# Reading mutations in a nanobody against a BrnT family toxin

The target is a BrnT family toxin from Chloroflexota, possibly a single domain of it: MYYTTCRSEGDRSIALYVERLSWDEQCEDHIARHGVTFEEVEQAVGNLEYVRRSRGYYLTLGQTDAGRYLVVILDDEGDGVWHPVTARDMQRSERRLLRRKRS

The starting nanobody is: QVQLQESGGGLVQPGGSLRLSCAASGSTSSYIERGWYRQTPGNQRELVATIYDGGGTNYADSLKGRFTISRENAENTVYLQMNSLKPEDTAIYYCKYMTITRGGRANDYWGQGTQVTVSS

Here is the predicted structure of the unmutated complex.
Amino acid sequence: MYYTTCRSEGDRSIALYVERLSWDEQCEDHIARHGVTFEEVEQAVGNLEYVRRSRGYYLTLGQTDAGRYLVVILDDEGDGVWHPVTARDMQRSERRLLRRKRS
Amino acid sequence: QVQLQESGGGLVQPGGSLRLSCAASGSTSSYIERGWYRQTPGNQRELVATIYDGGGTNYADSLKGRFTISRENAENTVYLQMNSLKPEDTAIYYCKYMTITRGGRANDYWGQGTQVTVSS
Repeated sequence: MYYTTCRSEGDRSIALYVERLSWDEQCEDHIARHGVTFEEVEQAVGNLEYVRRSRGYYLTLGQTDAGRYLVVILDDEGDGVWHPVTARDMQRSERRLLRRKRS
Repeated sequence: QVQLQESGGGLVQPGGSLRLSCAASGSTSSYIERGWYRQTPGNQRELVATIYDGGGTNYADSLKGRFTISRENAENTVYLQMNSLKPEDTAIYYCKYMTITRGGRANDYWGQGTQVTVSS
């Protein structure tokens, strides 16, 4: 629960209020087919470094506690509840994006 | 559901160019990302390039500069321009679309693949 402040396009900072993730069996199974666990998604959303808003979803870049870099797609359900749509490992170019945004 | 059809593969000499196309039929227009992967015998599919719905791109590091992904949203089509082809680029190339429904559900769709062979 609480705000997650992270970088966005154009060197802006954006705050996402995340109270909890709303899981269902279908989204957990889909994410598992990408080799990502429920716990890893929870951790990465707690450690967001970058977010981009798109139509109908948010693309987020974050890390697990073990340092695994993940892309997590979130759907905003309102009132701090977010649905994890999908997740996968970051590619190297996405990790380079994080380095550029830190400076 | 969505069916993907790749085209543009074939035989080309080293140094040559090919443009792959992937067209979707029966589709929704809501995408998270679209992209290209390739596979050689005995190996896992590897990423070549992806493009997000908003236009951002990713490339495998070893391929950046030689390959360019692009899209034509009006026809639900993505392209892979492959230049300066090398024998090690020989593989089956697959397109993949990841879609999102209004209920926040993602679906992965794969094409059947198109052979690219780079040889003298």

The site spans target strands carrying Y57, I73, V85 and R88, helical residues Q26, H30 and H34, and the stretch from Q91 to E94. At the start, the nanobody's CDR1 lies against target Y57, I73 and R88, CDR2 reaches target E94, and CDR3 runs from target V85 toward H30.

All structures and changes in binding here are computed, not measured. Numbering is sequential along each chain, with no antibody scheme, and residues belong to the nanobody unless marked as the target's. Each mutant is made from the baseline, the best design so far.

## Mutant 1

Would Y52D/G54A/N58D change how the nanobody binds? Yes, it is predicted to bind more strongly, and it becomes the baseline.

In CDR2, Y52 lay against target L59 and hydrogen-bonded to target R88 and E94. D52 instead forms a salt bridge with target R52, which A54 also brushes. D53 switches its salt bridge from target R55 to R52 and hydrogen-bonds to target S54, while T50 gains a hydrogen bond to target Q91. D58 loses the asparagine's bond to target E94, now a nearby like charge, but bonds to target S93 and the backbone of R92 and S93. Acids facing target R52 plausibly help, though no single mutation can be credited.

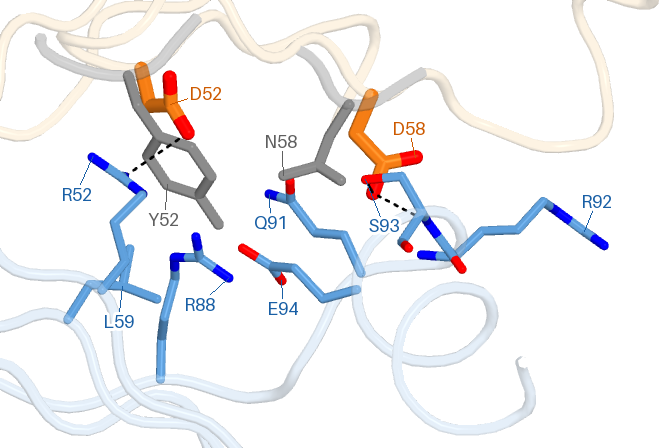
N58D and Y52D, with old side chains in gray, new ones in orange, and target residues including R52, S93 and E94 in blue. In every panel, a dashed line is a polar contact in that particular model; the text goes by what most predictions agree on, which may be fewer bonds.

## Mutant 2

Following E33T/D53E, how does the nanobody compare with the baseline? It is predicted to bind worse, so the baseline stays.

E33 in CDR1 formed a salt bridge with target R88. D53 paired with target R52 and hydrogen-bonded to target S54 and Y57. Threonine is short and uncharged, and glutamate may overreach the aspartate's partners, but the mutant cannot be placed reliably enough to check either idea.

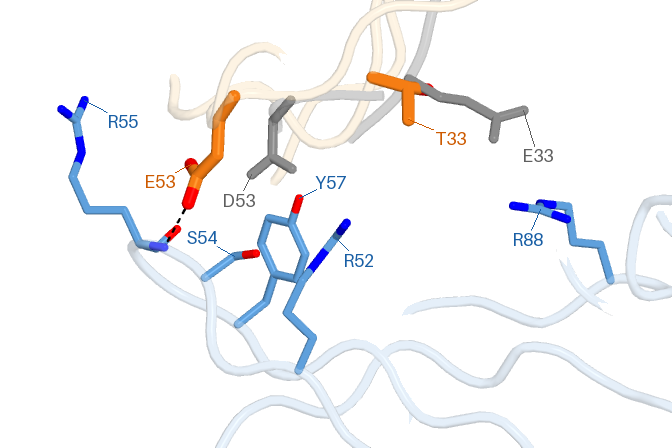
D53E and E33T with target R52, S54, Y57 and R88.

## Mutant 3

Keep or toss N107Y? Keep: predicted binding improves, making this the baseline.

N107 in CDR3 only grazed target H30. The tyrosine grazes both target H30 and Q26, and the backbone of neighboring A106 gains a hydrogen bond to that glutamine. With so little direct contact, the ring may help by positioning the loop.

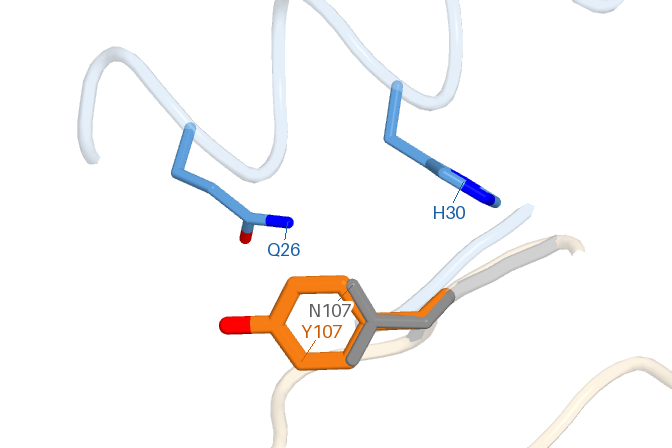
N107Y beside target Q26 and H30.

## Mutant 4

What does T50N/A106H do to the interaction? It is predicted to loosen it greatly, and the mutant is dropped.

T50 in CDR2 hydrogen-bonded to target Q91, while A106 sat against target T86 with its backbone bonded to target Q26. A histidine ring may not fit the alanine's space, but no dependable model of the complex emerges, and either mutation could be responsible.

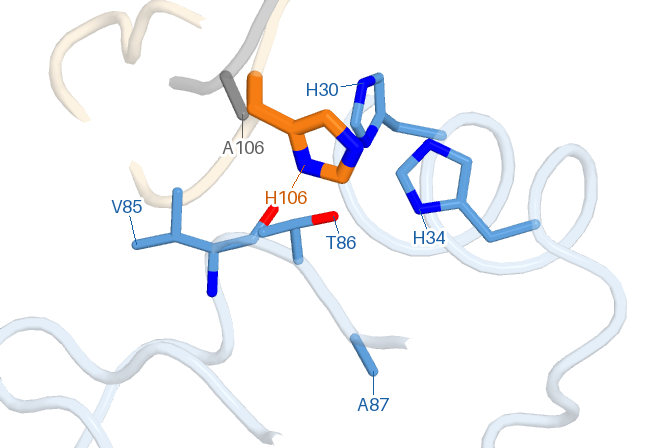
A106H, laid onto the earlier design's pose, near target H30, H34, V85 and T86.

## Mutant 5

Is Y31F/T50N/A54Q likely to strengthen binding? No, it is predicted to weaken it, and the baseline stands.

The ring at CDR1 position 31 trades a glancing contact with target Y57 for one with target R55. N50 loses the threonine's hydrogen bond to target Q91. Q54 rests more fully against target R52 than alanine did, and D53 gains a salt bridge to target R55. However, I32 leaves target Y57 and I73, and D53 loses its bond to that tyrosine. These losses seem to outweigh the gains.

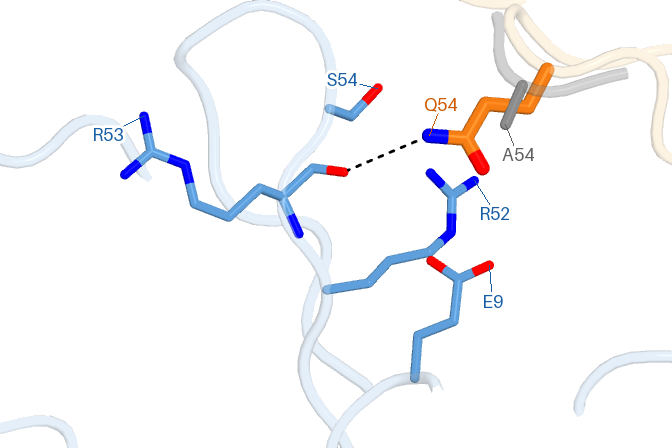
A54Q near target R52, R53 and S54.

## Mutant 6

Which word fits the binding of G104A, stronger or weaker? Stronger, by prediction, so it becomes the baseline.

G104 in CDR3 made a backbone hydrogen bond to target H83. Alanine keeps it and sets a methyl group against target D75. It probably fills a small gap, and may also stiffen the loop.

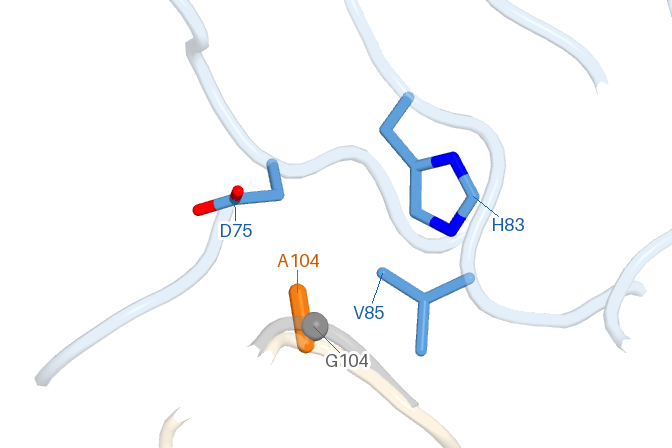
G104A with target D75, H83 and V85.

## Mutant 7

Would Y31R make any difference to binding? Yes, the nanobody is predicted to bind far more weakly, and Y31 is retained.

Tyrosine and arginine both just skim target Y57, so the contacts do not explain the drop. A positive charge may be unwelcome facing this arginine-rich surface, but that is conjecture.

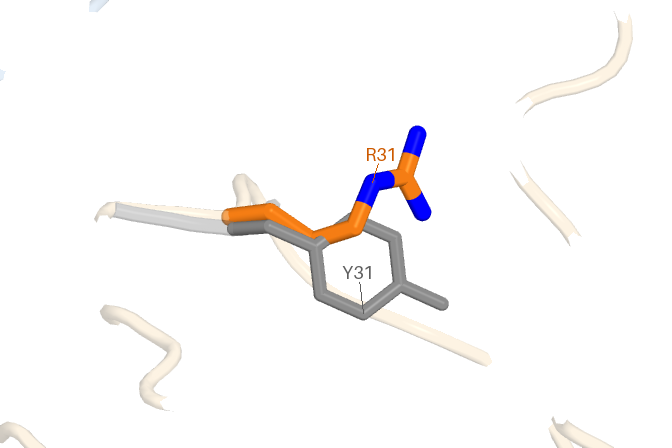
Y31R, with no target residue close enough to be drawn.

## Mutant 8

How does I32V/T50I/D53P compare with the baseline? Its predicted binding is much worse, and it is set aside.

I32 nestled against target Y57 and I73, T50 bonded to target Q91, and D53 engaged target R52, S54 and Y57. Valine shortens the hydrophobic side chain, isoleucine removes the hydroxyl, and proline removes the charge while constraining the backbone. Any of these could matter, and the mutant's placement is too uncertain to say which.

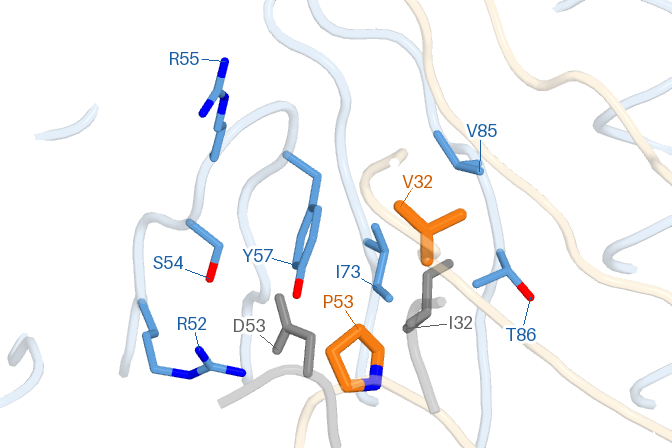
I32V and D53P with target R52, S54, Y57 and I73.

## Mutant 9

Is R105T/Y107T one to keep or to toss? Toss: predicted binding worsens sharply.

R105 in CDR3 lay along target Q26, hydrogen-bonded to it and formed a salt bridge with target D24. Y107 lightly touched target Q26 and H30. Short, neutral threonines probably cannot match that reach, although there is no trustworthy structure to confirm it.

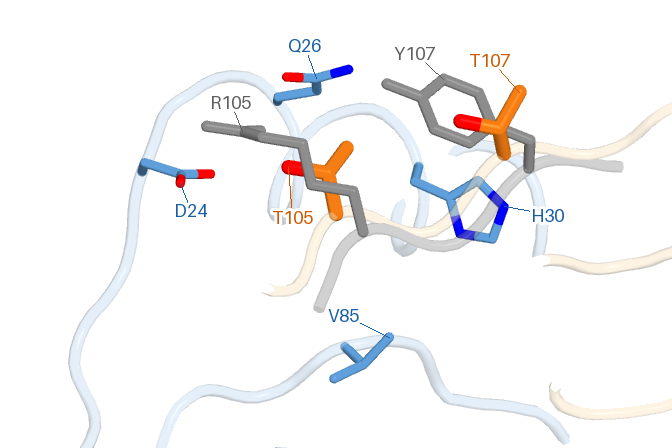
R105T and Y107T near target D24, Q26 and H30.

## Mutant 10

What does I32L/E33L do to the interaction? It is predicted to tighten it, and this mutant takes over as the baseline.

L32 keeps the isoleucine's contacts with target Y57 and I73. L33 gives up the salt bridge to target R88 and leans against that residue instead. Elsewhere, M98 meets target H34, and framework L47 leaves target Q91. Arginine has a hydrocarbon stem that can suit a nonpolar neighbor, which may explain why the salt bridge is dispensable here. The two leucines' contributions cannot be separated.

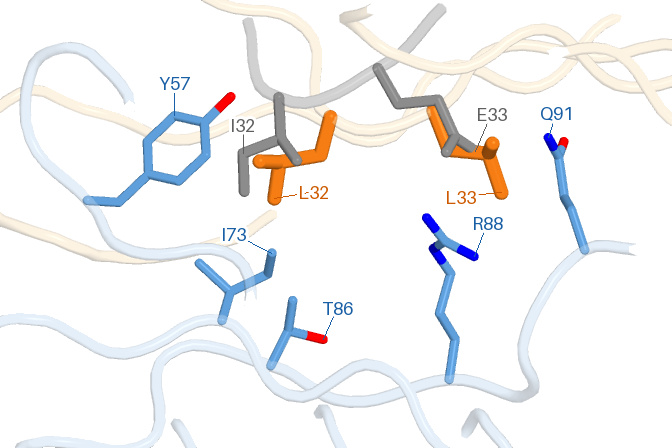
I32L and E33L with target Y57, I73 and R88.

## Mutant 11

Is D52L/I100F likely to strengthen binding? No, a large weakening is predicted, so neither mutation is kept.

In this baseline, D52 sits near the like charge of target E94, so removing the acid might seem helpful. I100 in CDR3 fits against target Y57 and V85, where phenylalanine may be too bulky. The model settles on no clear arrangement, leaving the cause open.

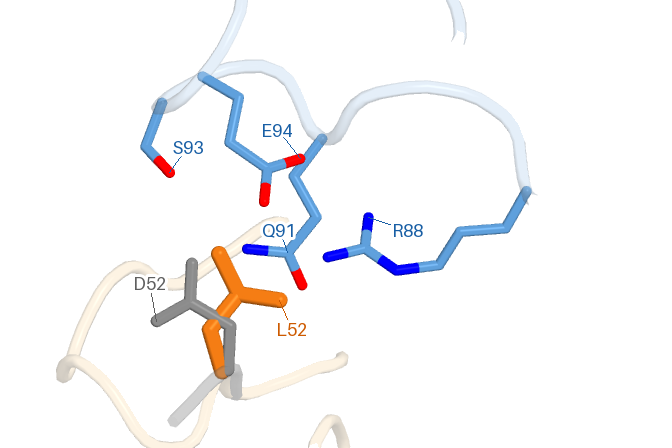
D52L, laid onto the earlier design's pose, near target R88, Q91, S93 and E94.

## Mutant 12

Does Y59R/A104I/R105H bind more strongly or more weakly? Much more weakly, according to the prediction, and the baseline holds.

CDR2 position 59 makes no lasting contact before or after. A104 lay against target D75 and R105 against target Q26, but neither replacement finds a stable partner, and the nanobody shifts on the target. Crowding at 104 or loss of the arginine could each dislodge CDR3.

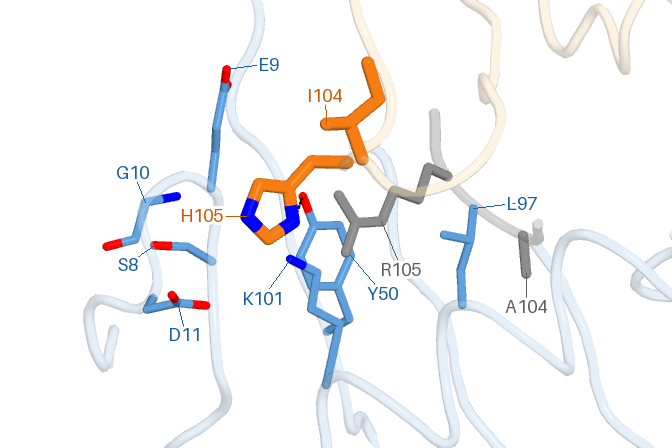
R105H and A104I, with the two designs superimposed, near target S8, E9, G10, D11 and Y50.

## Mutant 13

Would L32G/Y59K alter binding? Yes, it is expected to be weaker, and the mutant is not carried forward.

Glycine loses the leucine's snug contact with target Y57 and I73, merely grazing target Y57 and R88. I100 also leaves target V85, and M98 leaves target H34. K59 adds a backbone hydrogen bond to target R92, while D52 bonds to target Q91 and the T57 backbone to target S93. These polar gains apparently fail to repay the lost packing.

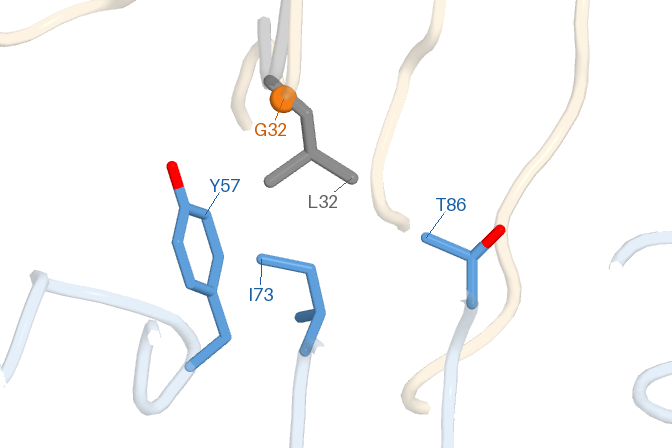
L32G beside target Y57, I73 and T86.

## Mutant 14

Following A104G, how does the nanobody compare with the baseline? Predicted binding is worse, so alanine stays.

Without the methyl group against target D75, the residue only brushes target D75, H83 and V85. This reverses mutant 6 in a different background and supports the same inference: a small side chain serves better here than none.

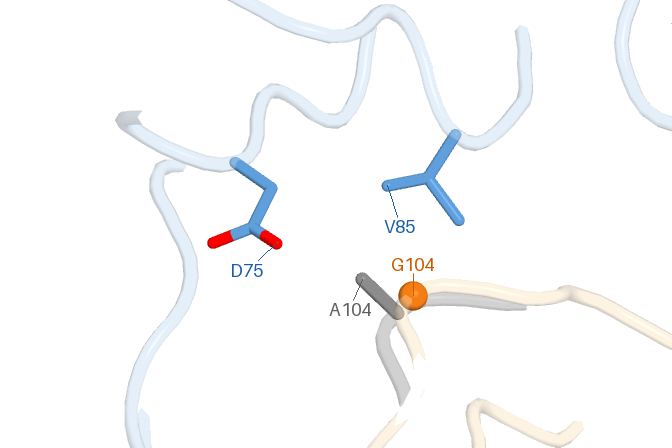
A104G with target D75 and V85.

## Mutant 15

Should G56R/T57M be kept or tossed? Tossed, as predicted binding falls steeply.

In CDR2, G56 had no persistent target contact and T57 just reached target S93. Replacing glycine may distort the loop, and arginine adds positive charge in the vicinity of target R52. With the complex poorly defined, both explanations are tentative.

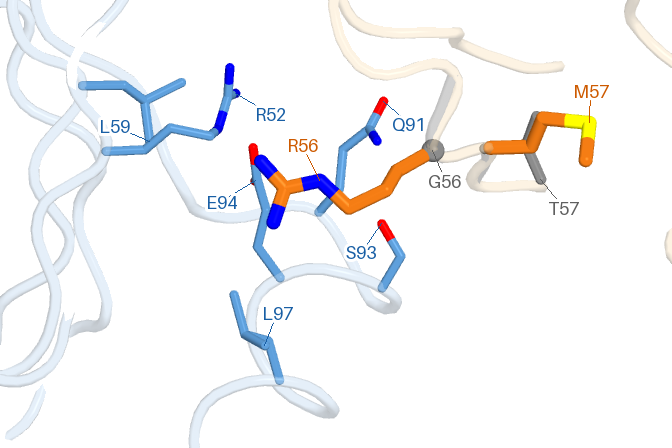
T57M and G56R, laid onto the earlier design's pose, near target R52, L59, S93 and E94.

## Mutant 16

What effect does Y107R have on the interaction? It is predicted to loosen it, and Y107 remains.

Arginine keeps a faint contact with target H30 but loses the one with target Q26. Since tyrosine also outperforms asparagine, the aromatic ring may matter more than length or polarity, though these light contacts are thin evidence.

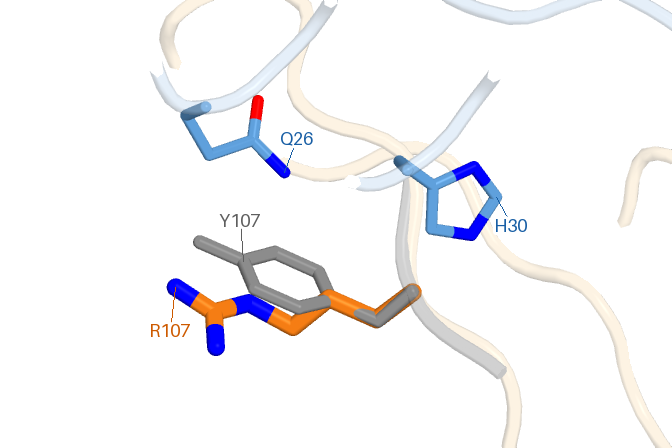
Y107R beside target Q26 and H30.

## Mutant 17

Is R105L likely to strengthen binding? No, it is predicted to weaken it greatly, and the baseline is unchanged.

R105 rests against target Q26, and with leucine the nanobody has no well-defined position. Mutants 9 and 12 also lose this arginine, but this one isolates it. Its length and charged, hydrogen-bonding tip probably both count, given its earlier reach to target D24.

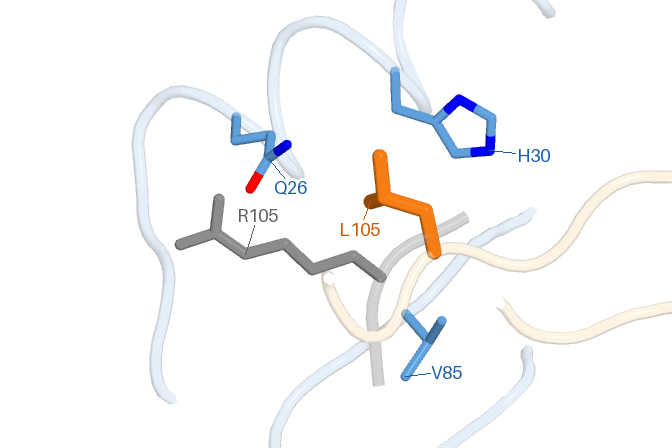
R105L near target Q26, H30 and V85.

## What this target wants

The best design is mutant 10: QVQLQESGGGLVQPGGSLRLSCAASGSTSSYLLRGWYRQTPGNQRELVATIDDAGGTDYADSLKGRFTISRENAENTVYLQMNSLKPEDTAIYYCKYMTITRGARAYDYWGQGTQVTVSS

It carries I32L, E33L, Y52D, G54A, N58D, G104A and N107Y. It is predicted to bind far better than the starting nanobody, with a confidently modelled interface.

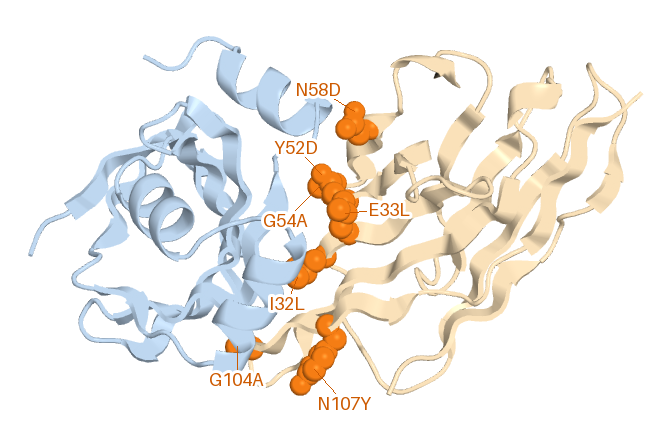
The final complex, with the target in pale blue, the nanobody in pale orange, and side chains that differ from the start as orange spheres.

On the target's strands, the predictions favor medium-sized hydrophobic side chains: L32 against target Y57 and I73, L33 against target R88, and I100 against target Y57 and V85. In CDR2 they favor an acidic loop, with D53 engaging target R52 and Y57, and T50 offering a hydroxyl to target Q91. Much of this evidence comes from combined mutations.

Single mutations give clearer guidance in CDR3, favoring a small alanine at 104 against target D75, arginine at 105 against target Q26, and tyrosine at 107. A106 lies against target T86 and bonds to target Q26 through its backbone. Three positions are never varied but contribute contacts: D108 hydrogen-bonds to target H30 and H34, M98 meets target H34, and framework D61 forms a salt bridge with target R92.

The predictions argue against replacing R105, using glycine at 104, or putting arginine at 31 or 107. Less certainly, they discourage shrinking residue 32, replacing T50 or D53, and adding bulk at 56, 100, 104 or 106.